# Side-chain changes at a nanobody interface with a Methanoculleus Fic-like protein

The target was a Methanoculleus protein containing a Fic-like (filamentation induced by cAMP) C-terminal domain, and the sequence used may represent a single domain of it. The site consisted mostly of loops, bordered by acidic residues on a helix.

Target sequence: MPEGLPAYLPTKLAEAIRNLGQRSPPGQVQQVITELCSIRAYTADELAVLLRRNKKWVFRSYLSPLLRAGILEYTIAKNPRHPMQAYRTKK

Starting binder, a 119-residue nanobody (VHH): QVKLQESGGGLVQPGGSLRLSCASSVPISRFFAMGWYRQAPGKQRELVAGILNNGATKYADSVKGRFTISRDDAKNTVFLQMNSLTTEDTAVYYCNAVEISGRSQSEYWGQGTQVTVSS

Co-folded model of the target and the binder:
Amino acid sequence: MPEGLPAYLPTKLAEAIRNLGQRSPPGQVQQVITELCSIRAYTADELAVLLRRNKKWVFRSYLSPLLRAGILEYTIAKNPRHPMQAYRTKK
Amino acid sequence: QVKLQESGGGLVQPGGSLRLSCASSVPISRFFAMGWYRQAPGKQRELVAGILNNGATKYADSVKGRFTISRDDAKNTVFLQMNSLTTEDTAVYYCNAVEISGRSQSEYWGQGTQVTVSS
Repeated sequence: MPEGLPAYLPTKLAEAIRNLGQRSPPGQVQQVITELCSIRAYTADELAVLLRRNKKWVFRSYLSPLLRAGILEYTIAKNPRHPMQAYRTKK
Repeated sequence: QVKLQESGGGLVQPGGSLRLSCASSVPISRFFAMGWYRQAPGKQRELVAGILNNGATKYADSVKGRFTISRDDAKNTVFLQMNSLTTEDTAVYYCNAVEISGRSQSEYWGQGTQVTVSS
């Protein structure tokens, strides 16, 4: 596991992140992202680091589907392509 | 009324350093994100460096390792330390802030400060 997982993460979520592999089912990864983004907004860059995955892959495979499903939302809604865009779980 | 004022630009030789400041008329703790953008003649404006209210930072690939963004909430100011400058860094540098309040969002821009890297 990458050292530097935020200390504020619930123990179960931190273990789930540690246990993710490159072959983990997309739904498992999406659930981890949903839980992370319910705590605070995360950028695609931050999620890529935490999940040990490529940023473009994270967006295409996980963020885009979660946004379409209405599970995640943009924090900067007026400019979806904003360079500082972050994602949060919709209440 | 939110106002952002940049300072610290100027003329510098290649390899030199500059420190930009962006002073806010309101507490910067109000902003979700602040950042520095730059625009060179004939080019599109691009993000140089950004900082979120949680302290997370982001840098353009072209400036990583040379530039450092930081914030001082007590001074209501965001800084950009620019080291090892090259002529490719010549541009007008703009401060930006994004405020999120409930369902409202606002984006604020400074007037810009010229940075010229020339021998």

Numbering runs sequentially along each chain and follows no antibody scheme. On the target, the site took in Arg40, Ala41 and Thr43, the helical Asp45 and Glu46, and much of the stretch from Thr75 to Arg88. All structures and changes in binding were computed from predicted complexes, and none was measured. Each round mutated the current lead, the best design up to that point, and was compared with it.

## CDR2 and the surface around the target's Met84

Round 1 introduced I51L/L52E into the binder's CDR2 loop, and predicted engagement with the target faded sharply. Leu52 had rested against the target's Met84, which Ile51 only grazed. The variant could not be placed on the target with confidence. A carboxylate may be a poor neighbour for the nonpolar methionine, but the effects of the two mutations were not separated.

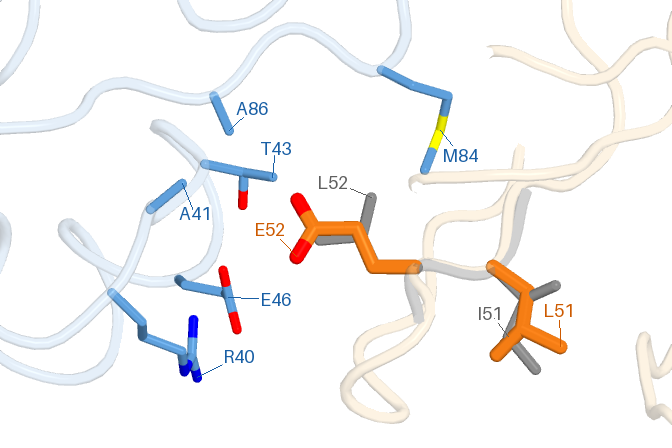
I51L/L52E superimposed on the lead's pose near the target's Thr43, Glu46 and Met84, with old side chains in gray, new ones in orange and target residues in blue. Each close-up shows one of several predicted models, with close polar atoms joined by dashes; the text follows the consensus of the predictions, so the two can differ.

In round 2, F32L/I51L/E107D seemed to leave predicted affinity far lower. In the lead, Phe32 of CDR1 lay against the target's Ala41, Thr75, Ile76 and Ala86, Ile51 brushed Met84, and Glu107 of CDR3 formed a hydrogen bond with His82. No reliable complex emerged for the variant. Losing the broad aromatic ring, shortening the acid's reach or reshaping position 51 could each have contributed.

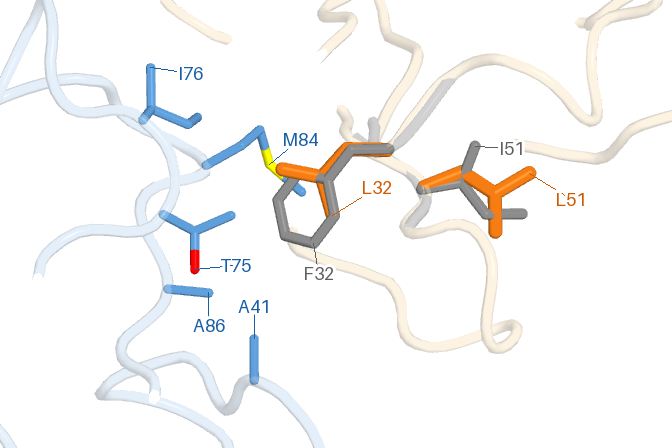
F32L/I51L superimposed on the lead's pose, with the target's Ala41, Thr75, Ile76, Met84 and Ala86.

In simulations of the complex, the K58H variant of round 3 was predicted to bind far less favorably than the current lead. The binder's Lys58 had formed a salt bridge with the target's Asp45, contacted Met84 and donated a hydrogen bond to the backbone of Pro83. Histidine is shorter and mostly uncharged at neutral pH, so it probably could not reproduce these interactions, although the variant's position was too uncertain to show this.

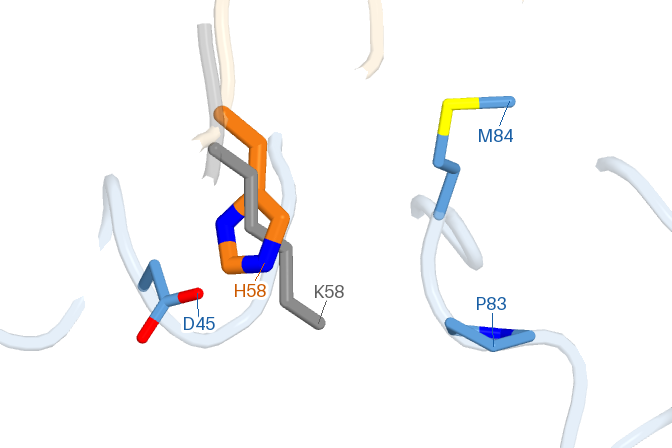
K58H with the target's Asp45, Pro83 and Met84.

Round 4 made G50S, and modelled engagement fell steeply. The binder's Gly50 had been just within reach of the target's Met84, and the serine variant had no well-defined binding mode. Even a small side chain may have crowded the methionine or disturbed the local backbone.

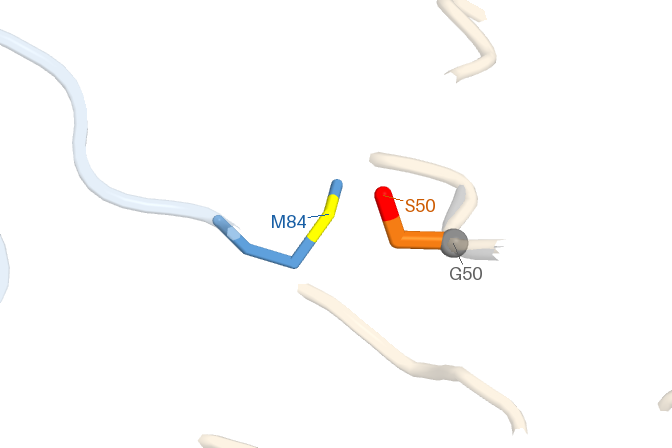
G50S superimposed on the lead's pose beside the target's Met84.

Round 5 paired A33V/L52F, which appeared to leave computed affinity much lower. The binder's Ala33 and Leu52 had both pressed against the target's Met84. Enlarging them together may have left too little room for it, but there was no trustworthy structure in which to check. The starting design remained the current lead.

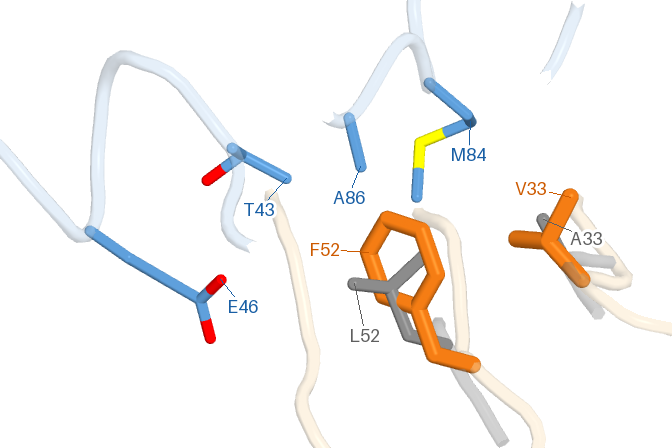
A33V/L52F with the target's Thr43, Glu46, Met84 and Ala86.

## CDR3 and the target's Thr75 to His82 segment

The F32Y/Q105L variant of round 6 was computed to bind far less favorably than the current lead. Gln105 of CDR3 had lain along the target's Ile76, Ala77 and Lys78, hydrogen bonding to the backbone of the latter two, which a leucine side chain cannot do. Tyrosine, meanwhile, added a hydroxyl to a ring in largely nonpolar surroundings. Either change could explain the result, and the variant's placement was unresolved.

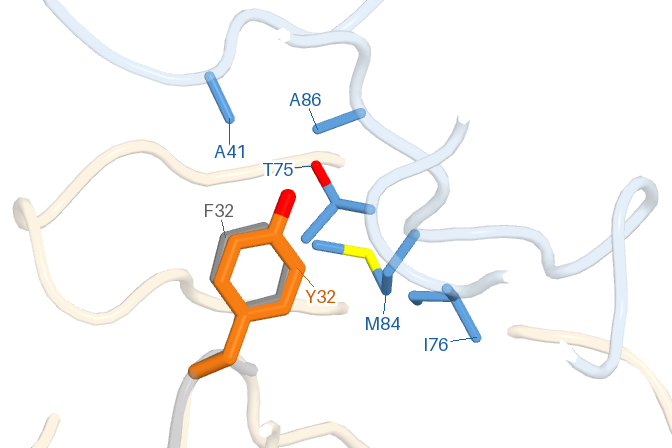
F32Y superimposed on the lead's pose, with the target's Ala41, Thr75, Ile76 and Ala86.

Round 7 introduced Q105E, and predicted engagement intensified. The binder's Glu105 kept the glutamine's packing along the target's Ile76 to Lys78 and its hydrogen bonding to that backbone, while Phe32 lost its contact with the target's Ala86. These contacts did not account for the gain. One possibility is that a carboxylate accepted backbone hydrogen bonds more strongly, or suited the positive charge of nearby Lys78. The variant became the current lead.

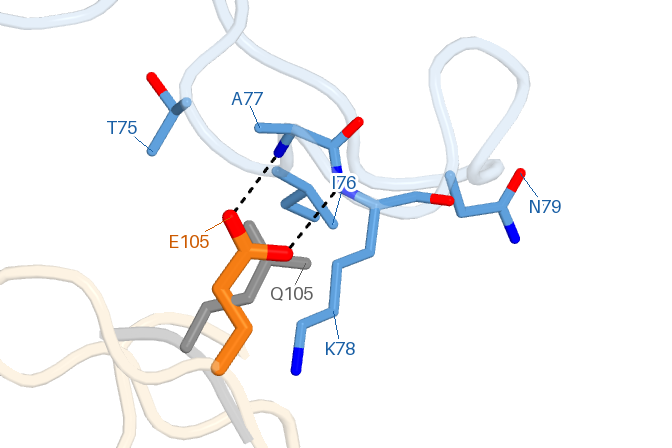
Q105E alongside the target's Thr75 to Asn79.

In round 8, L52I/I100T seemed to leave modelled affinity higher. The binder's Ile100 had by then only skimmed the target's Thr75, whereas Thr100 settled against both Thr75 and Ile76, and Phe32 regained its contact with Ala86. Ile52 gave up the leucine's close packing on the target's Met84, touching it, Thr43 and Glu46 only lightly. The contacts suggested a better fit at position 100, but neither mutation was tested alone. Both were carried forward.

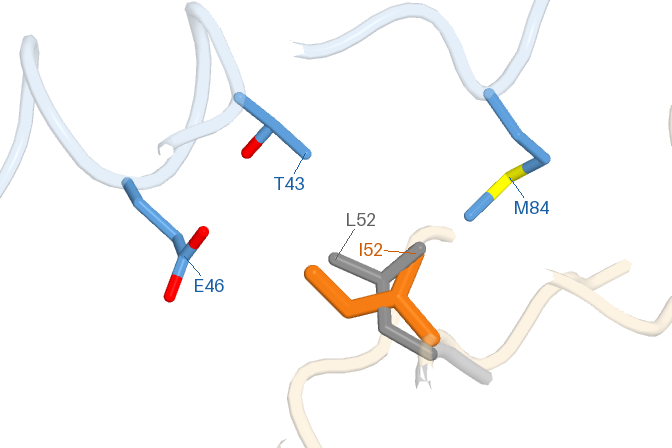
L52I with the target's Thr43, Glu46 and Met84.

The E107T variant of round 9 was predicted to bind less favorably than the current lead. The binder's Glu107 had hydrogen bonded to the target's His82, but threonine, presumably too short, made no stable contact. Elsewhere, the binder's Arg103 gained a salt bridge to the target's Glu73 while approaching the like-charged Lys90, and Ile52 closed on Met84. Against this, the binder's Leu47 and Lys58 lost packing on Met84 and Asp45 respectively, and the backbone of Glu105 lost its hydrogen bond to Lys78. Glu107 was retained.

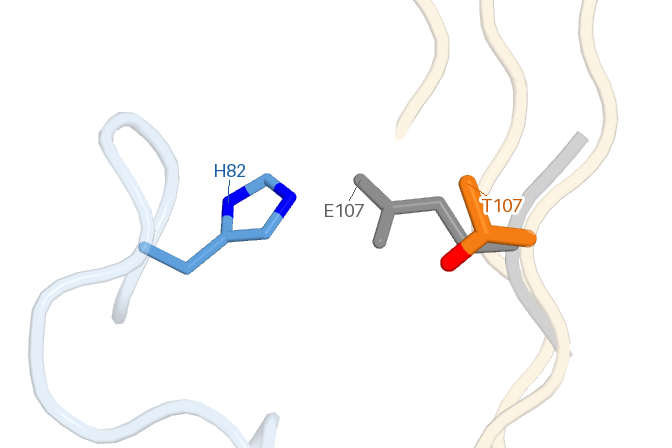
E107T beside the target's His82.

Round 10 made T100N, and predicted engagement weakened greatly. The binder's Asn100 formed a hydrogen bond to the backbone of the target's Thr75 but lost the threonine's packing against Thr75 and Ile76. The binder's Lys58 also ceased to pack against Asp45. A compact, branched side chain with a methyl group apparently served this spot better than an added polar bond, and Thr100 stayed.

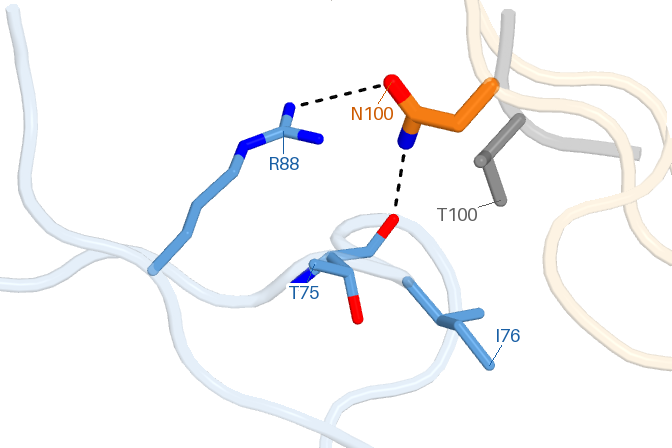
T100N with the target's Thr75, Ile76 and Arg88.

In round 11, I52M/V98L appeared to leave computed affinity far lower. The binder's Val98 had fitted against the target's Ile76 and His82, while Ile52 sat loosely by Thr43, Glu46 and Met84. The variant gave no dependable binding geometry. Leucine may have been too bulky at position 98, or methionine too flexible at position 52, and neither was kept.

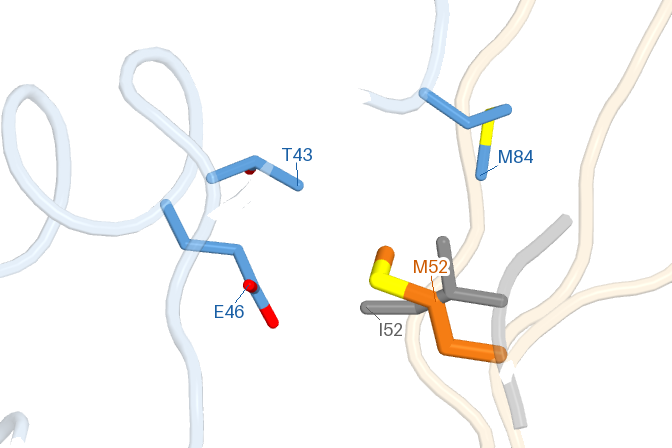
I52M with the target's Thr43, Glu46 and Met84.

## CDR2 beside the target's Arg40 and Glu46

In simulations, the N54S variant of round 12 was predicted to bind more favorably than the current lead. Both asparagine and serine at this binder position leaned on the target's Arg40, so the contacts offered no explanation. The smaller polar residue may have been easier to accommodate in the loop. Ser54 was carried forward.

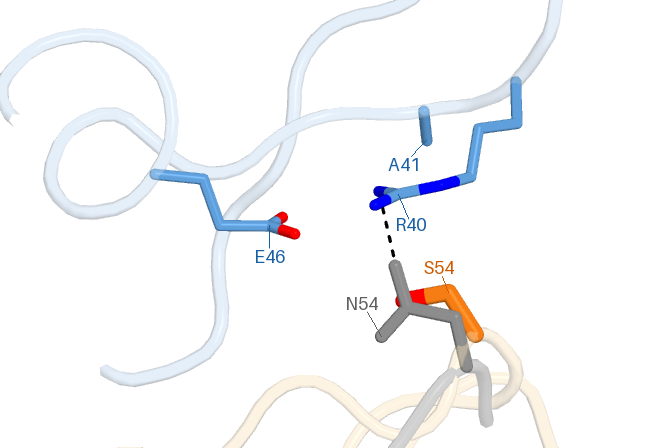
N54S with the target's Arg40, Ala41 and Glu46.

Round 13 introduced A56S, and predicted engagement remained about steady. The binder's Ser56 preserved the alanine's packing against the target's Glu46 and added a hydrogen bond to it. Such a bond may only repay the cost of displacing water from both partners. The lead kept Ala56.

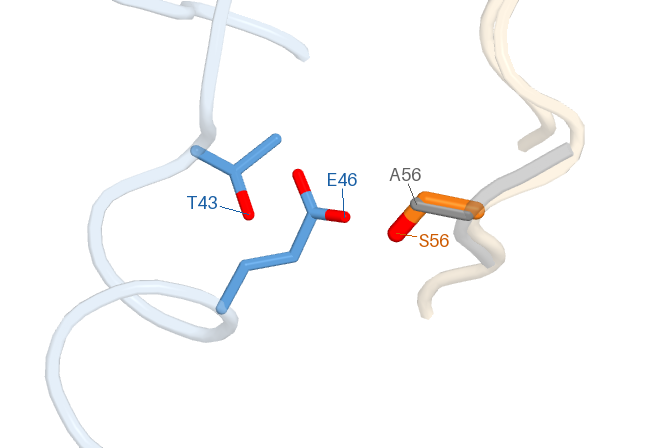
A56S with the target's Thr43 and Glu46.

## CDR1 and its neighbours

In round 14, A33G seemed to leave modelled affinity much lower. The binder's Ala33 had contacted the target's Met84, and without its methyl group the nanobody could not be positioned reliably. Glycine may have left a gap beside the methionine or loosened the backbone in this sequence context. The lead was unchanged.

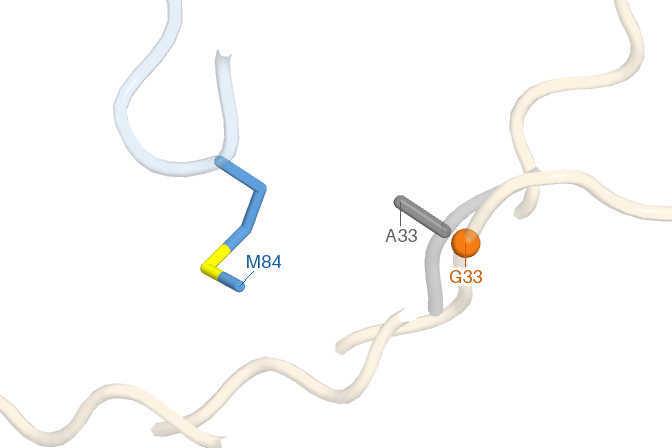
A33G beside the target's Met84.

Round 15 combined A33G/I52Y/R103D, and the variant was predicted to bind more favorably than the current lead. Where the binder's Ile52 had made only glancing contacts, Tyr52 lay against the target's Thr43 and Met84 and hydrogen bonded to the Met84 backbone. Gly33 scarcely reached Met84, and neither residue at position 103 contacted the target consistently. The binder's Lys58 and Val98 lost their packing on Met84 and His82 respectively.

Since A33G alone had fared badly, its effect evidently depended on the accompanying mutations. Glycine may have opened space that tyrosine then filled, which would also fit the poor result when an aromatic residue at 52 came with the larger Val33. A longer-range effect of the charge reversal at 103 could not be excluded. All three mutations entered the lead.

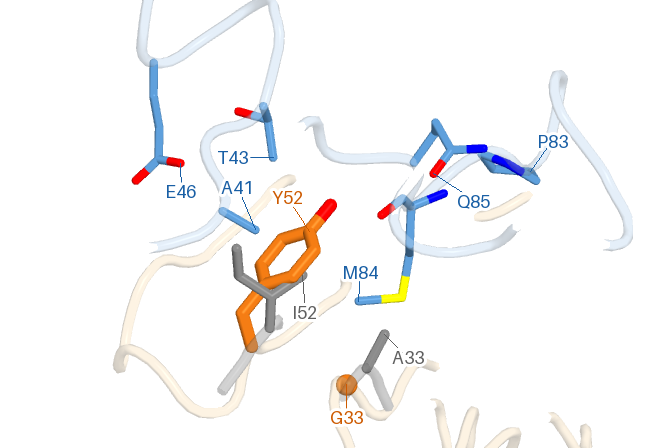
A33G/I52Y with the target's Thr43, Glu46, Pro83, Met84 and Gln85.

Round 16 made F32L/V98T, and predicted engagement dropped sharply. The binder's Phe32 and Val98 had both contacted the target's Ile76, with the ring also covering Ala41, Thr75 and Ala86. No convincing complex was obtained. Removing the ring and replacing a valine methyl with a hydroxyl probably eroded this nonpolar cluster, though the share of each was unknown. Neither mutation was adopted.

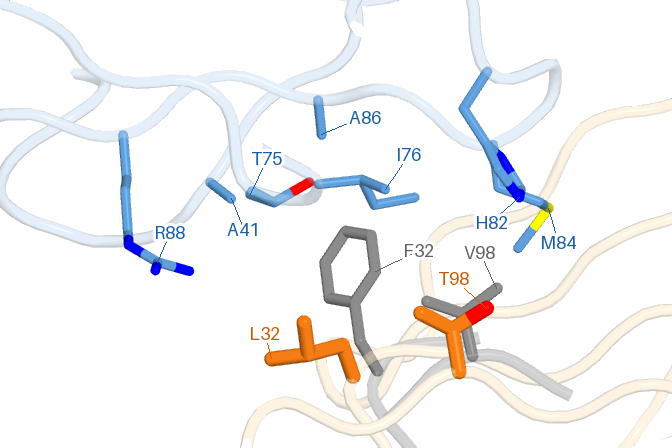
F32L/V98T with the target's Ala41, Thr75, Ile76, His82 and Ala86.

## The whole interface

The best design was the lead from round 15, which differed from the start by A33G/L52Y/N54S/I100T/R103D/Q105E. It was predicted to bind far more favorably than the starting nanobody, and its interface was modelled with confidence.

Final sequence: QVKLQESGGGLVQPGGSLRLSCASSVPISRFFGMGWYRQAPGKQRELVAGIYNSGATKYADSVKGRFTISRDDAKNTVFLQMNSLTTEDTAVYYCNAVETSGDSESEYWGQGTQVTVSS

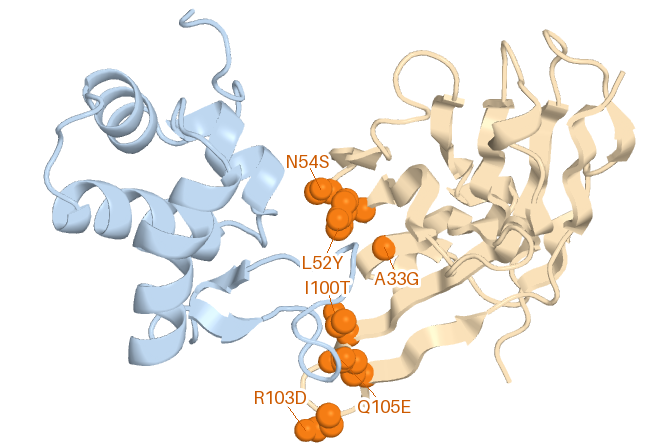
The final complex, with the target in pale blue, the binder in pale orange and side chains that differ from the start as orange spheres.

The predictions favored a binder that combined closely fitted packing with hydrogen bonds to the target's loop backbone. Around the target's Thr75 and Ile76, this meant aromatic Phe32 with compact, branched Val98 and Thr100. Around Pro83 and Met84, it meant nonpolar framework Leu47, a long Lys58 reaching the backbone, and Tyr52 offering both a ring and a hydroxyl, the last favored in combination with Gly33 and Asp103. Glutamate suited binder position 105, along the target's Ala77 and Lys78, and position 107, where it reached His82. A small serine was preferred at 54 beside the target's Arg40, while 56 accepted alanine or serine.

In the binder, the predictions disfavored serine in place of Gly50, histidine at 58, asparagine at 100, threonine at 107 and Gly33 introduced alone. Every variant that replaced Phe32, Ile51 or Val98 also fared much worse, though always alongside other mutations. Overall, the predictions argued against trading packing for a hydrogen bond, and for choosing the side chains around the target's Met84 together, so that their sizes complement one another.